# Side-chain replacements in a minibinder against a PadR family regulator

An arginine on one strand of the target, a bacterial PadR family transcriptional regulator, stood out in the binding site: the starting minibinder met it with aromatic rings, backbone hydrogen bonds and a salt bridge. All structures and binding outcomes described here were predicted by computation, and none came from an assay.

Target sequence: MYKELVMAKTNAAFMSGIPELVVLRLLSRSEMYGYELIRAIRLTSGESIVLAEGVVYPTLHGLEQRGLLKAKEKLVKGRLRVYYQTTAKGKKRLVELENDWHRINNGVEAILRRVVCQN

Starting binder, 87 residues: SSYRYLRVRAYRRRSSSSGRTYYYYEFRIRPSGSTREEILRLRFDSLEQRREFLDRLEKYADDEDDEFLRRLLALAPRMGITVERYQ

Structure prediction before any mutation:
């Protein structure tokens, strides 16, 4: 309930950048297939970030096309699965995105704190 | 009807007649009530086509074999993927 409200915030700029950032970060740590990644995003964010298949798979595809992820097919328990992992190029992009996130977050927090503490 | 997996393979093969490379996803199965084994083979024109197919099936990947094959066989014609049956 509360977590869905946090994810449902309407800042389009935040929403457009969030999938790339979290996907690149998690896939820099270990390779995953798409459904595993969806679960990992939800669990590691403490349910604060829940991304639909309709968001995650296009994000994976777009990042792969840009050379930021690599994909590998594996046969696991009788099922062919596509595993993704962040490339060296993708790790460089991840650093840029994380720096941008921290800068913007710090700026927003500074503004919010001044507004809240205005007495 | 229900199926039981006996063997699953993924591979690529160059066609001797066309010179083109095709990508395959293949199941050796036994349909319920049958003593015969069948080979169910999906042929893809590219690695990208197989990847898109697999992405759409991923949410069913933890289902029982019978349900997974049912979903797979329902999806293949909608994406124009050739399905062949042997033996």
């Amino acid at each position: 309930m509360y977590k869905e409200l946090v994810m449902a915030k309407t800042n389009a700029a935040f929403m457009s950048g969030i999938p790339e950032l979290v996907v690149l970060r998690l896939l820099s740590r270990s390779e995953m297939y798409g459904y595993e990644l969806i679960r990992a995003i939800r669990l590691t964010s403490g349910e604060s970030i829940v991304l639909a298949e309709g968001v995650v798979y296009p994000t994976l595809h777009g990042l792969e096309q840009r050379g930021l992820l690599k994909a590998k097919e594996k046969l696991v328990k009788g099922r062919l699965r596509v595993y993704y992992q962040t490339t060296a190029k993708g790790k460089k992009r991840l650093v840029e995105l994380e720096n941008d996130w921290h800068r913007i977050n710090n700026g927003v927090e500074a503004i919010l704190r001044r507004v809240v503490c205005q007495n | 009807s229900s199926y039981r997996y006996l063997r699953v393979r993924a591979y690529r093969r160059r066609s001797s007649s066309s010179g083109r490379t095709y990508y395959y996803y293949e199941f050796r199965i036994r349909p319920s009530g049958s003593t015969r084994e069948e080979i169910l083979r999906l042929r893809f024109d590219s690695l990208e086509q197989r990847r898109e197919f697999l992405d759409r099936l991923e949410k069913y990947a933890d289902d029982e074999d019978d349900e997974f094959l049912r979903r797979l066989l329902a999806l293949a014609p909608r994406m124009g993927i050739t399905v062949e049956r042997y033996q």

That arginine, target R79, lay against binder Y5, A61, D63, D65 and F68. The binder's first helix ran across the target's strand residues E73, L80 and V82 and reached a helical surface bearing Y35, E53 and Y57. Each variant below was made from the best design so far and compared with it.

## 1. R51L/E58L

Two charged residues of the binder's first helix became leucines. R51 had formed a salt bridge with target E64 and rested on target V82, while E58 had lain against target Y33 and Y35. The pair pushed predicted binding sharply downward. No reliable bound arrangement emerged, so the loss could not be traced to a particular contact or to either replacement.

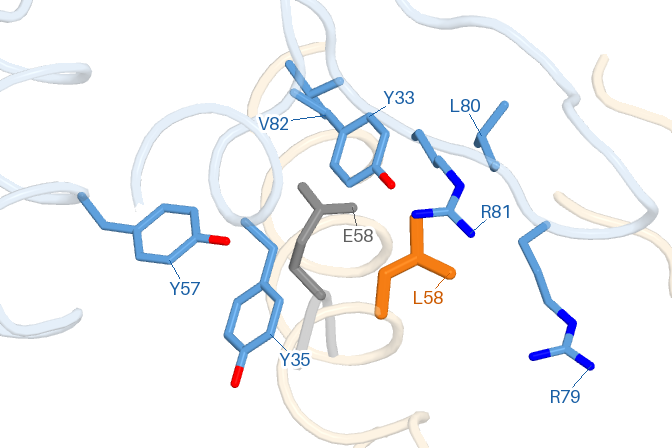
E58L laid onto the earlier pose near target Y33 and Y35, with the old side chain in gray, the new one in orange and target residues in blue. Dashes in these pictures mark polar contacts in a single prediction; the text goes by what most predictions agree on, which may be fewer bonds.

## 2. F27I/L54P

Binder F27, on the second strand, had only grazed target G78, whereas L54, in the first helix, had nestled among target E73, L80 and V82. The variant's modelled binding fell far short of the best design so far, and its position on the target was uncertain. Proline lacks the backbone NH that a helix uses for hydrogen bonding, which made L54P a plausible cause, although F27I was not tested separately.

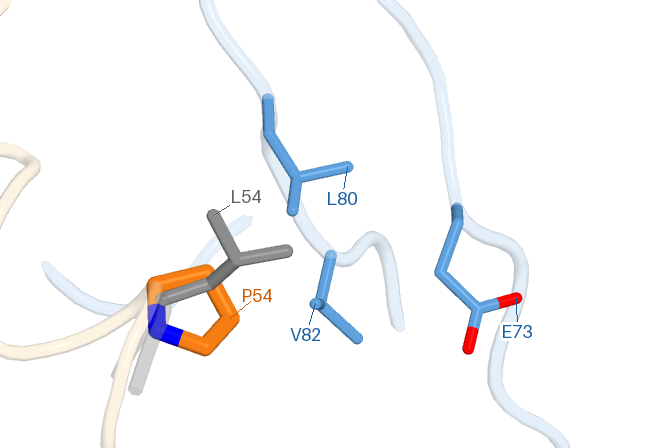
L54P with target E73, L80 and V82.

## 3. Y25I/D63W

Y25, on the binder's second strand, had leaned on target L80 and hydrogen-bonded to its backbone. Binder loop residue D63 had used its own backbone to bond to target R79. The prediction showed no gain and no loss, and the variant was not retained.

I25 only brushed target L80, and binder V8 and A10 lost their contacts with the target's strand region. W63 kept the bond to target R79, as might be expected of a main-chain interaction. Either the lost contacts mattered little or the two replacements offset each other.

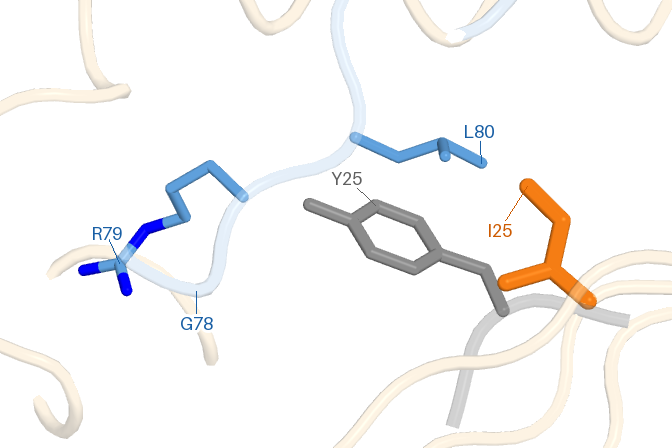
Y25I beside target G78, R79 and L80.

## 4. E58F

Binder E58, the neighbor of target Y33 and Y35, was replaced alone by phenylalanine. This drove computed binding steeply down, leaving no dependable model of the complex. An aromatic ring might seem a natural partner for two tyrosines, but the result suggested that the glutamate supplied something a ring could not, perhaps its charge or its capacity to accept hydrogen bonds.

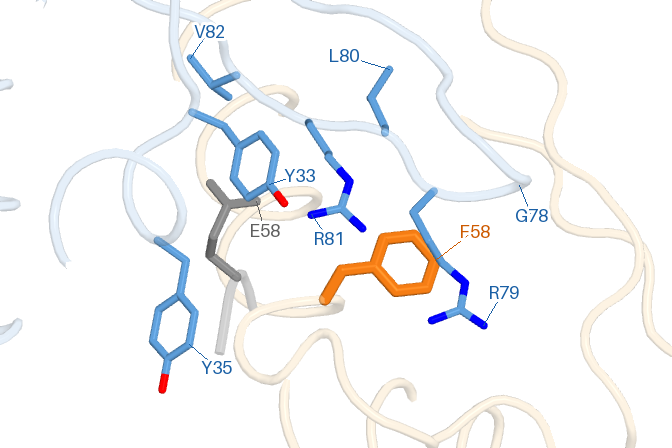
E58F laid onto the earlier pose, with target Y33, Y35 and R79 to V82.

## 5. D55M/E58W

Two acids in the binder's first helix became hydrophobic. D55 had touched target Y57 and hydrogen-bonded to target Y84, and E58 had met target Y33 and Y35. In predicted binding, the variant underperformed the best design so far by a wide margin. It could not be placed with confidence. Given the behavior of E58F, tryptophan at 58 may have been enough to explain this, and the effect of D55M remained unknown.

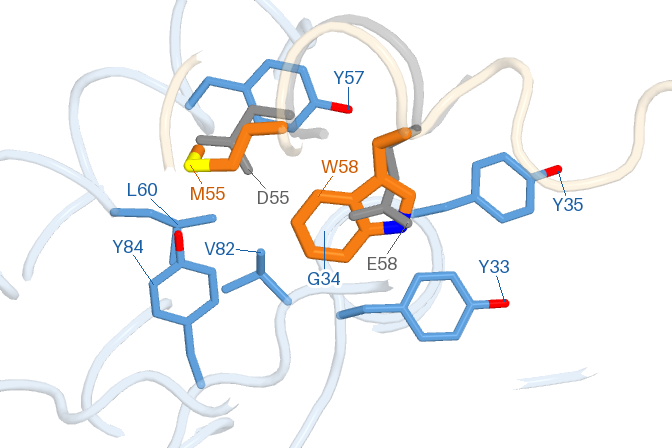
E58W and D55M with target Y33, Y35, Y57 and Y84.

## 6. E58R

Arginine reversed the charge of binder E58 while keeping a long, polar side chain next to target Y33 and Y35. The variant was dropped: it was predicted to bind far worse. No trustworthy contacts could be assigned. Length and polarity apparently did not suffice, and a positive charge may have been unwelcome near target R81.

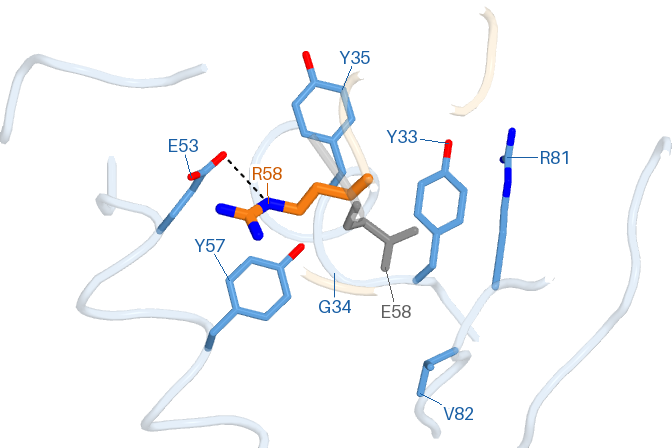
E58R with target Y33, G34, Y35 and R81.

## 7. L54Y/D65Y

Tyrosines replaced binder L54, which had sat against target E73, L80 and V82, and binder D65, which had formed a salt bridge from the second helix to target R79. Together they sent expected binding far lower, with no well-defined complex. Crowding at 54 and removal of the charge pair at 65 were both reasonable explanations, and this variant did not distinguish them.

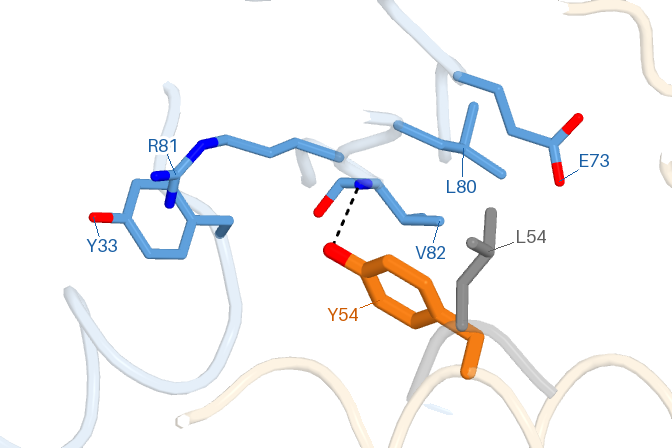
L54Y with target E73, L80, R81 and V82.

## 8. E58K

Lysine, with its flexible chain and terminal amine, took the place of binder E58 beside target Y33 and Y35. The variant's computed binding trailed the best design so far by a long way, and no convincing placement was found. Since both positive residues and neutral phenylalanine had fared badly, loss of the carboxylate offered a simpler explanation than charge repulsion alone.

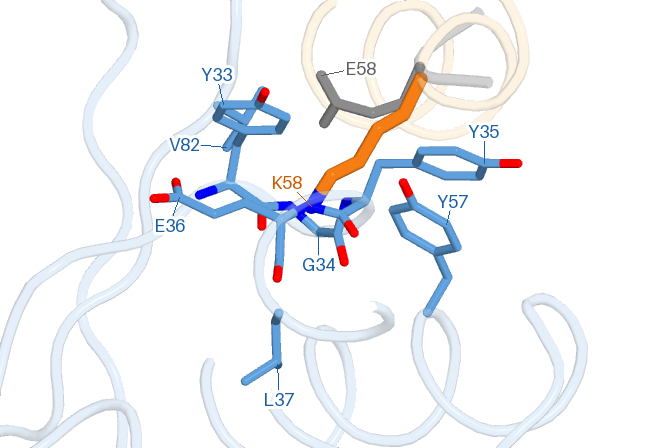
E58K laid onto the earlier pose, with target Y33, G34, Y35 and E36.

## 9. E58N/E64A

Binder E58, against target Y33 and Y35, became a shorter, neutral amide. Binder E64, a loop residue at the fringe of target R79, became alanine. This variant was set aside, as it was modelled to bind worse.

The binder adopted a different pose, in which N58 lay against target R79 and L80 and hydrogen-bonded to the backbone of the latter. A64 made no persistent contact. Asparagine thus seemed unable to hold the glutamate's place, although a contribution from E64A could not be excluded.

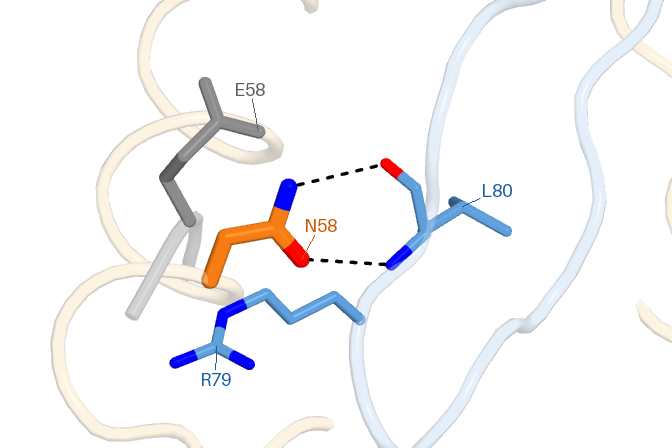
E58N with target R79 and L80, the old binder laid onto the new pose.

## 10. F68L

F68, in the binder's second helix, had rested against target R79 and was changed to leucine. The replacement moved predicted binding downward. L68 still reached the same arginine, so the difference probably lay in the quality of the contact. An aromatic face can interact favorably with a positively charged guanidinium group in a way that a smaller aliphatic side chain cannot.

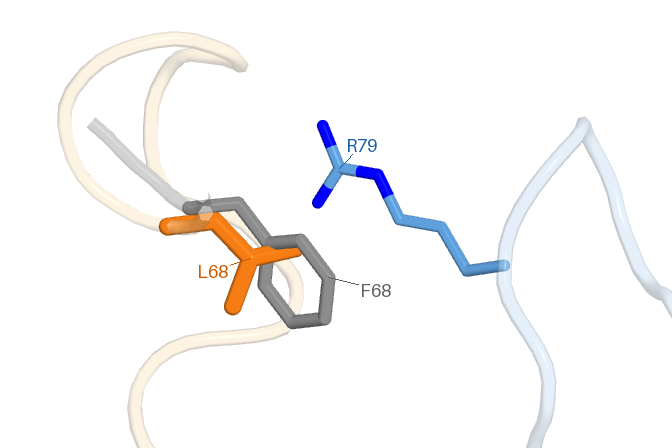
F68L beside target R79.

## 11. Y5F/E58F

Y5, on the binder's first strand, had both touched and hydrogen-bonded to target R79. Its hydroxyl was removed, and phenylalanine also replaced binder E58 next to target Y33 and Y35. Modelled binding greatly underperformed that of the best design so far.

F5 retained only glancing contact with target G78 and R79, while F58 settled against target G34, Y35, I38 and E53. A ring could therefore find a surface here, but its packing apparently did not make up for the polar groups removed.

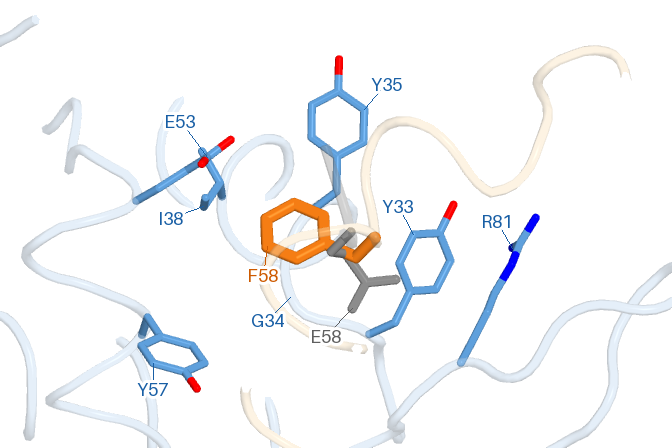
E58F with target G34, Y35, I38 and E53.

## 12. Y60D/F68M

Binder Y60, in the first helix, had made no lasting contact with the target, whereas binder F68 had lain against target R79. The variant was discarded, with far weaker predicted binding and no reliable docking geometry. Methionine, like leucine before it, removed the ring beside the arginine. Aspartate at 60 might also have unsettled the binder's own fold, but the two effects were not separated.

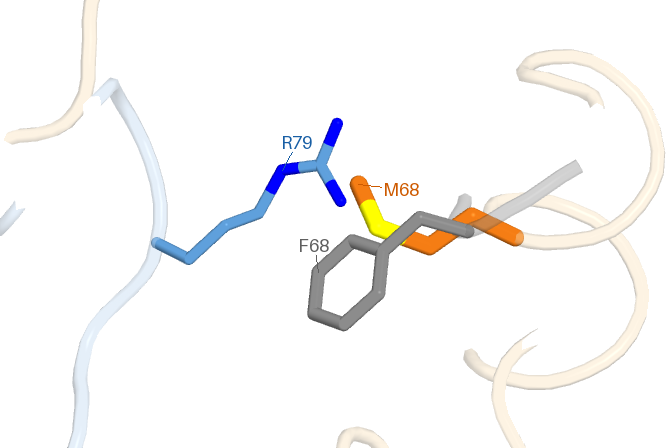
F68M laid onto the earlier pose beside target R79.

## 13. D55F

Phenylalanine replaced binder D55, which had contacted target Y57 and hydrogen-bonded to target Y84. The replacement pushed predicted binding upward, and this variant became the best design so far.

F55 fitted against G34, E53, V56, Y57 and L60 on the target's helical surface. Covering this largely nonpolar patch with a ring, and removing an acid from the vicinity of target E53, probably outweighed the lost hydrogen bond. Elsewhere, binder Y5 gained a hydrogen bond to the backbone of target G78, binder R51 a salt bridge with target E73, and binder E52 a contact with target Y57. Binder L54 and E58 ceased to pack against target E73 and Y35, respectively.

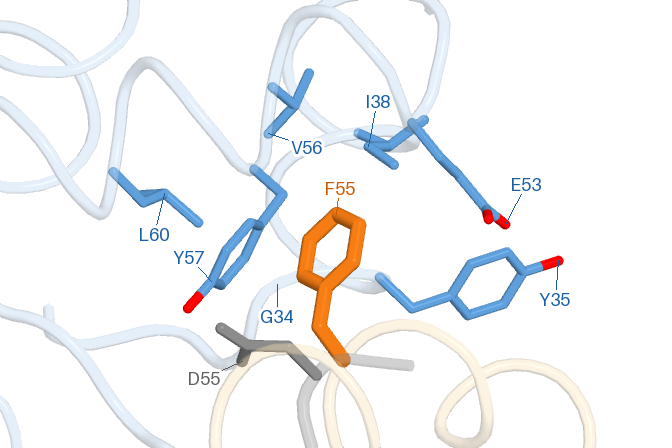
D55F with target G34, E53, V56, Y57 and L60.

## 14. E48L/R51G

In the design carrying F55, binder E48 in the first helix had touched target H61 and made a backbone hydrogen bond to target Y57. Binder R51 had paired with target E64 and E73 and rested on target V82. With leucine and glycine in their places, computed binding fell below that of the best design so far.

L48 preserved the earlier contacts and added packing against target Y57, but G51 scarcely reached the target, and binder Y5 lost its hydrogen bonds to target G78 and R79. Glycine was the likelier cause, since it both removed an interface side chain and tends to destabilize helices.

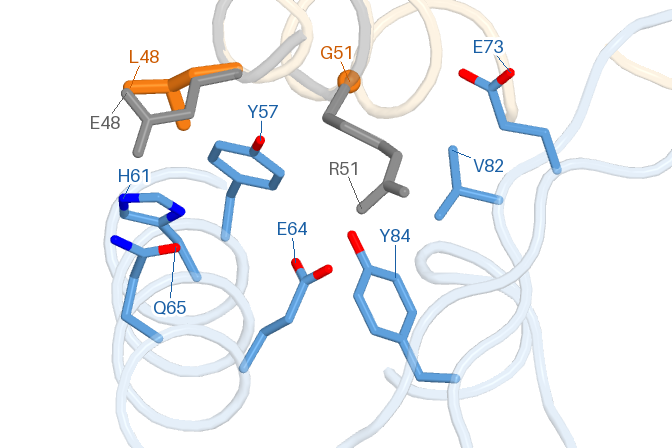
R51G and E48L with target Y57, H61, E64, E73 and V82.

## 15. A10Y/R51H

Binder A10, a small first-strand residue touching target L80, became tyrosine. Histidine replaced binder R51, the partner of target E64, E73 and V82. The variant was a keeper, predicted to bind better, and both replacements were carried forward.

Y10 spanned target E73 and L80. H51 gave up the salt bridges but hydrogen-bonded to target E73 and lay against it and target V82. Fuller coverage of the target's strands may have produced the gain, though neither replacement could be credited alone.

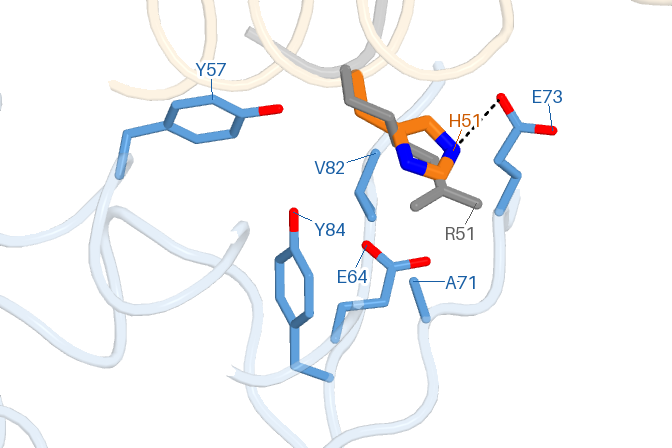
R51H with target E64, E73 and V82.

## 16. Y5I/L54V

Binder Y5 had touched target G78 and hydrogen-bonded to its backbone and to target R79, while binder L54 had sat on target L80 and V82. Exchanging them for smaller, β-branched residues raised modelled binding, and the pair joined the best design so far.

I5 only skimmed target R79, whereas V54 contacted target L80, R81 and V82. Binder Y10 gained a hydrogen bond to the backbone of target E73, as binder H51 lost its own bond to that residue. Binder F55 now reached target I38, and binder A61 closed against target R79. The smaller side chains may have let the surrounding interface seat more snugly.

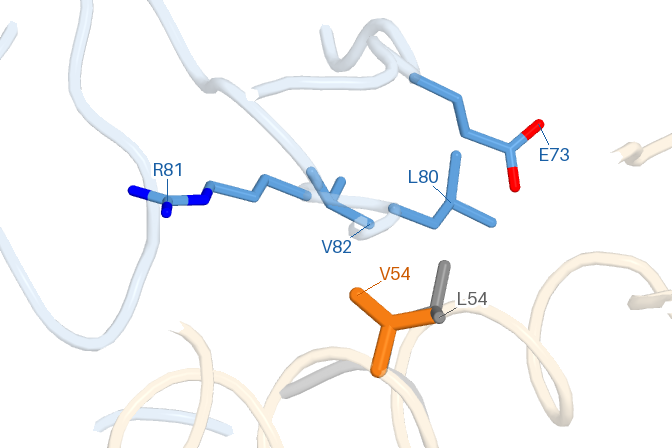
L54V with target E73, L80, R81 and V82.

## 17. E52A/E64D

Binder E52, in the first helix, had leaned on target Y57, and binder E64 had made only marginal contact with target R79. The variant's expected binding paralleled that of the best design so far, which stayed unchanged. A52 still touched target Y57 and bonded to it through the backbone, while D64 remained peripheral. Neither glutamate side chain appeared essential.

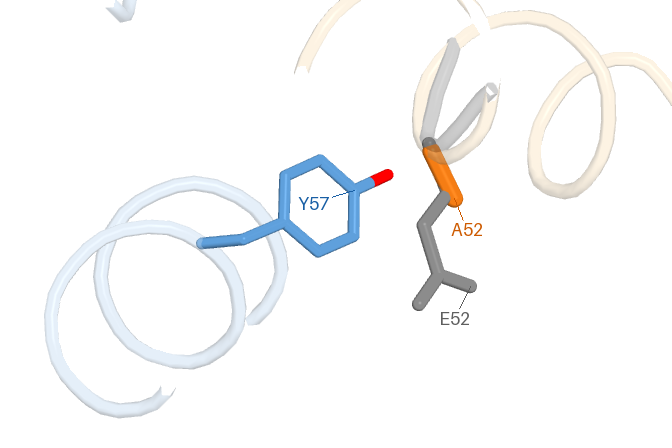
E52A beside target Y57.

## 18. V8Y/E64W

Large aromatics replaced binder V8, which had met target L75 and G78 from the first strand, and binder E64, at the edge of target R79. The variant was rejected, its predicted binding being much poorer.

Y8 touched the same residues as valine, W64 stayed marginal, and binder A61 no longer packed against target R79. These modest changes did not explain so large a decline.

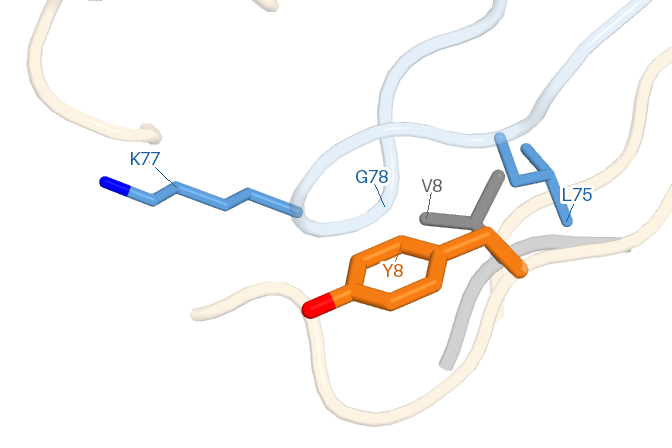
V8Y with target L75, K77 and G78.

## 19. F55M

Flexible methionine replaced binder F55, which had covered target G34, I38, E53, V56, Y57 and L60. The replacement lowered computed binding and was not kept.

M55 lay instead against target Y57, V82 and Y84, with a backbone hydrogen bond to the first of these. Binder Y10 lost its bond to target E73, and binder E48 lost its contacts with target Y57 and H61. Hydrophobicity alone seemed insufficient, and the broad, rigid ring probably matched the helical patch better.

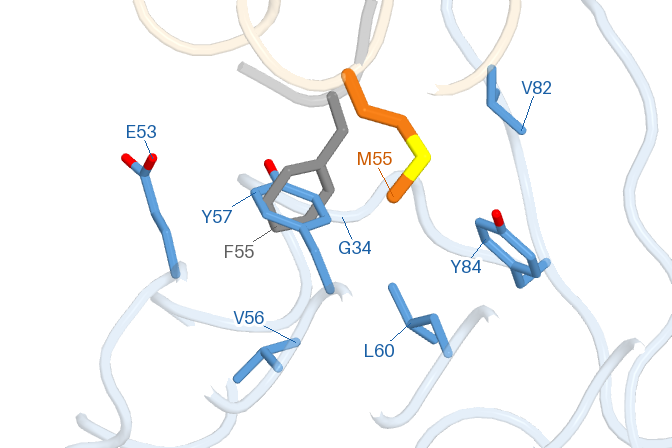
F55M with target V56, Y57, L60, V82 and Y84.

## The final design and what the predictions favored

The best design overall was variant 16, which carried Y5I/A10Y/R51H/L54V/D55F relative to the start. Its predicted binding was far better than that of the starting binder, and its interface was modelled with confidence.

Final binder sequence: SSYRILRVRYYRRRSSSSGRTYYYYEFRIRPSGSTREEILRLRFDSLEQRHEFVFRLEKYADDEDDEFLRRLLALAPRMGITVERYQ

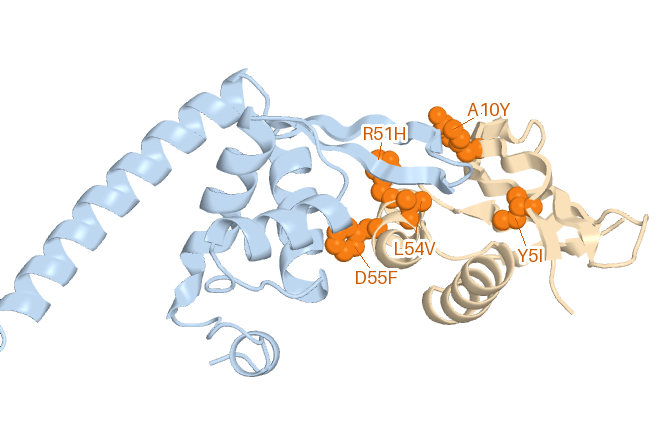
The whole final complex, with the target in pale blue, the binder in pale orange and side chains that differ from the start as orange spheres.

The predictions favored a binder whose first helix presented phenylalanine at 55 and glutamate at 58. F55 covered the target's helical patch around V56, Y57 and L60, and it outranked both aspartate and methionine in single replacements. In the final model, E58 touched target Y33 and hydrogen-bonded to the backbones of target G34, Y35 and V82. A carboxylate of that reach is well suited to backbone NH groups, which may explain why every variant with an aliphatic, aromatic, positive or shorter amide residue there ranked lower.

Along the target's strands, the predictions favored binder Y10 with H51, and a compact V54 with I5, although each was supported only as a pair. Around target R79, they preferred phenylalanine to leucine at binder position 68, alongside backbone hydrogen bonds from binder A61 and D63 and a salt bridge from binder D65. Binder R50, K59 and D62 supplied complementary charges to target E73, E53 and R81, respectively, but were never varied.

Binder positions 25, 52 and 63 tolerated the paired replacements tried, as did 64 when it remained acidic. The predictions argued against replacing E58 or removing the rings at 55 and 68. With less certainty, because other replacements accompanied them, they also argued against glycine at 51, proline or tyrosine at 54, and bulky aromatics at 8 and 64.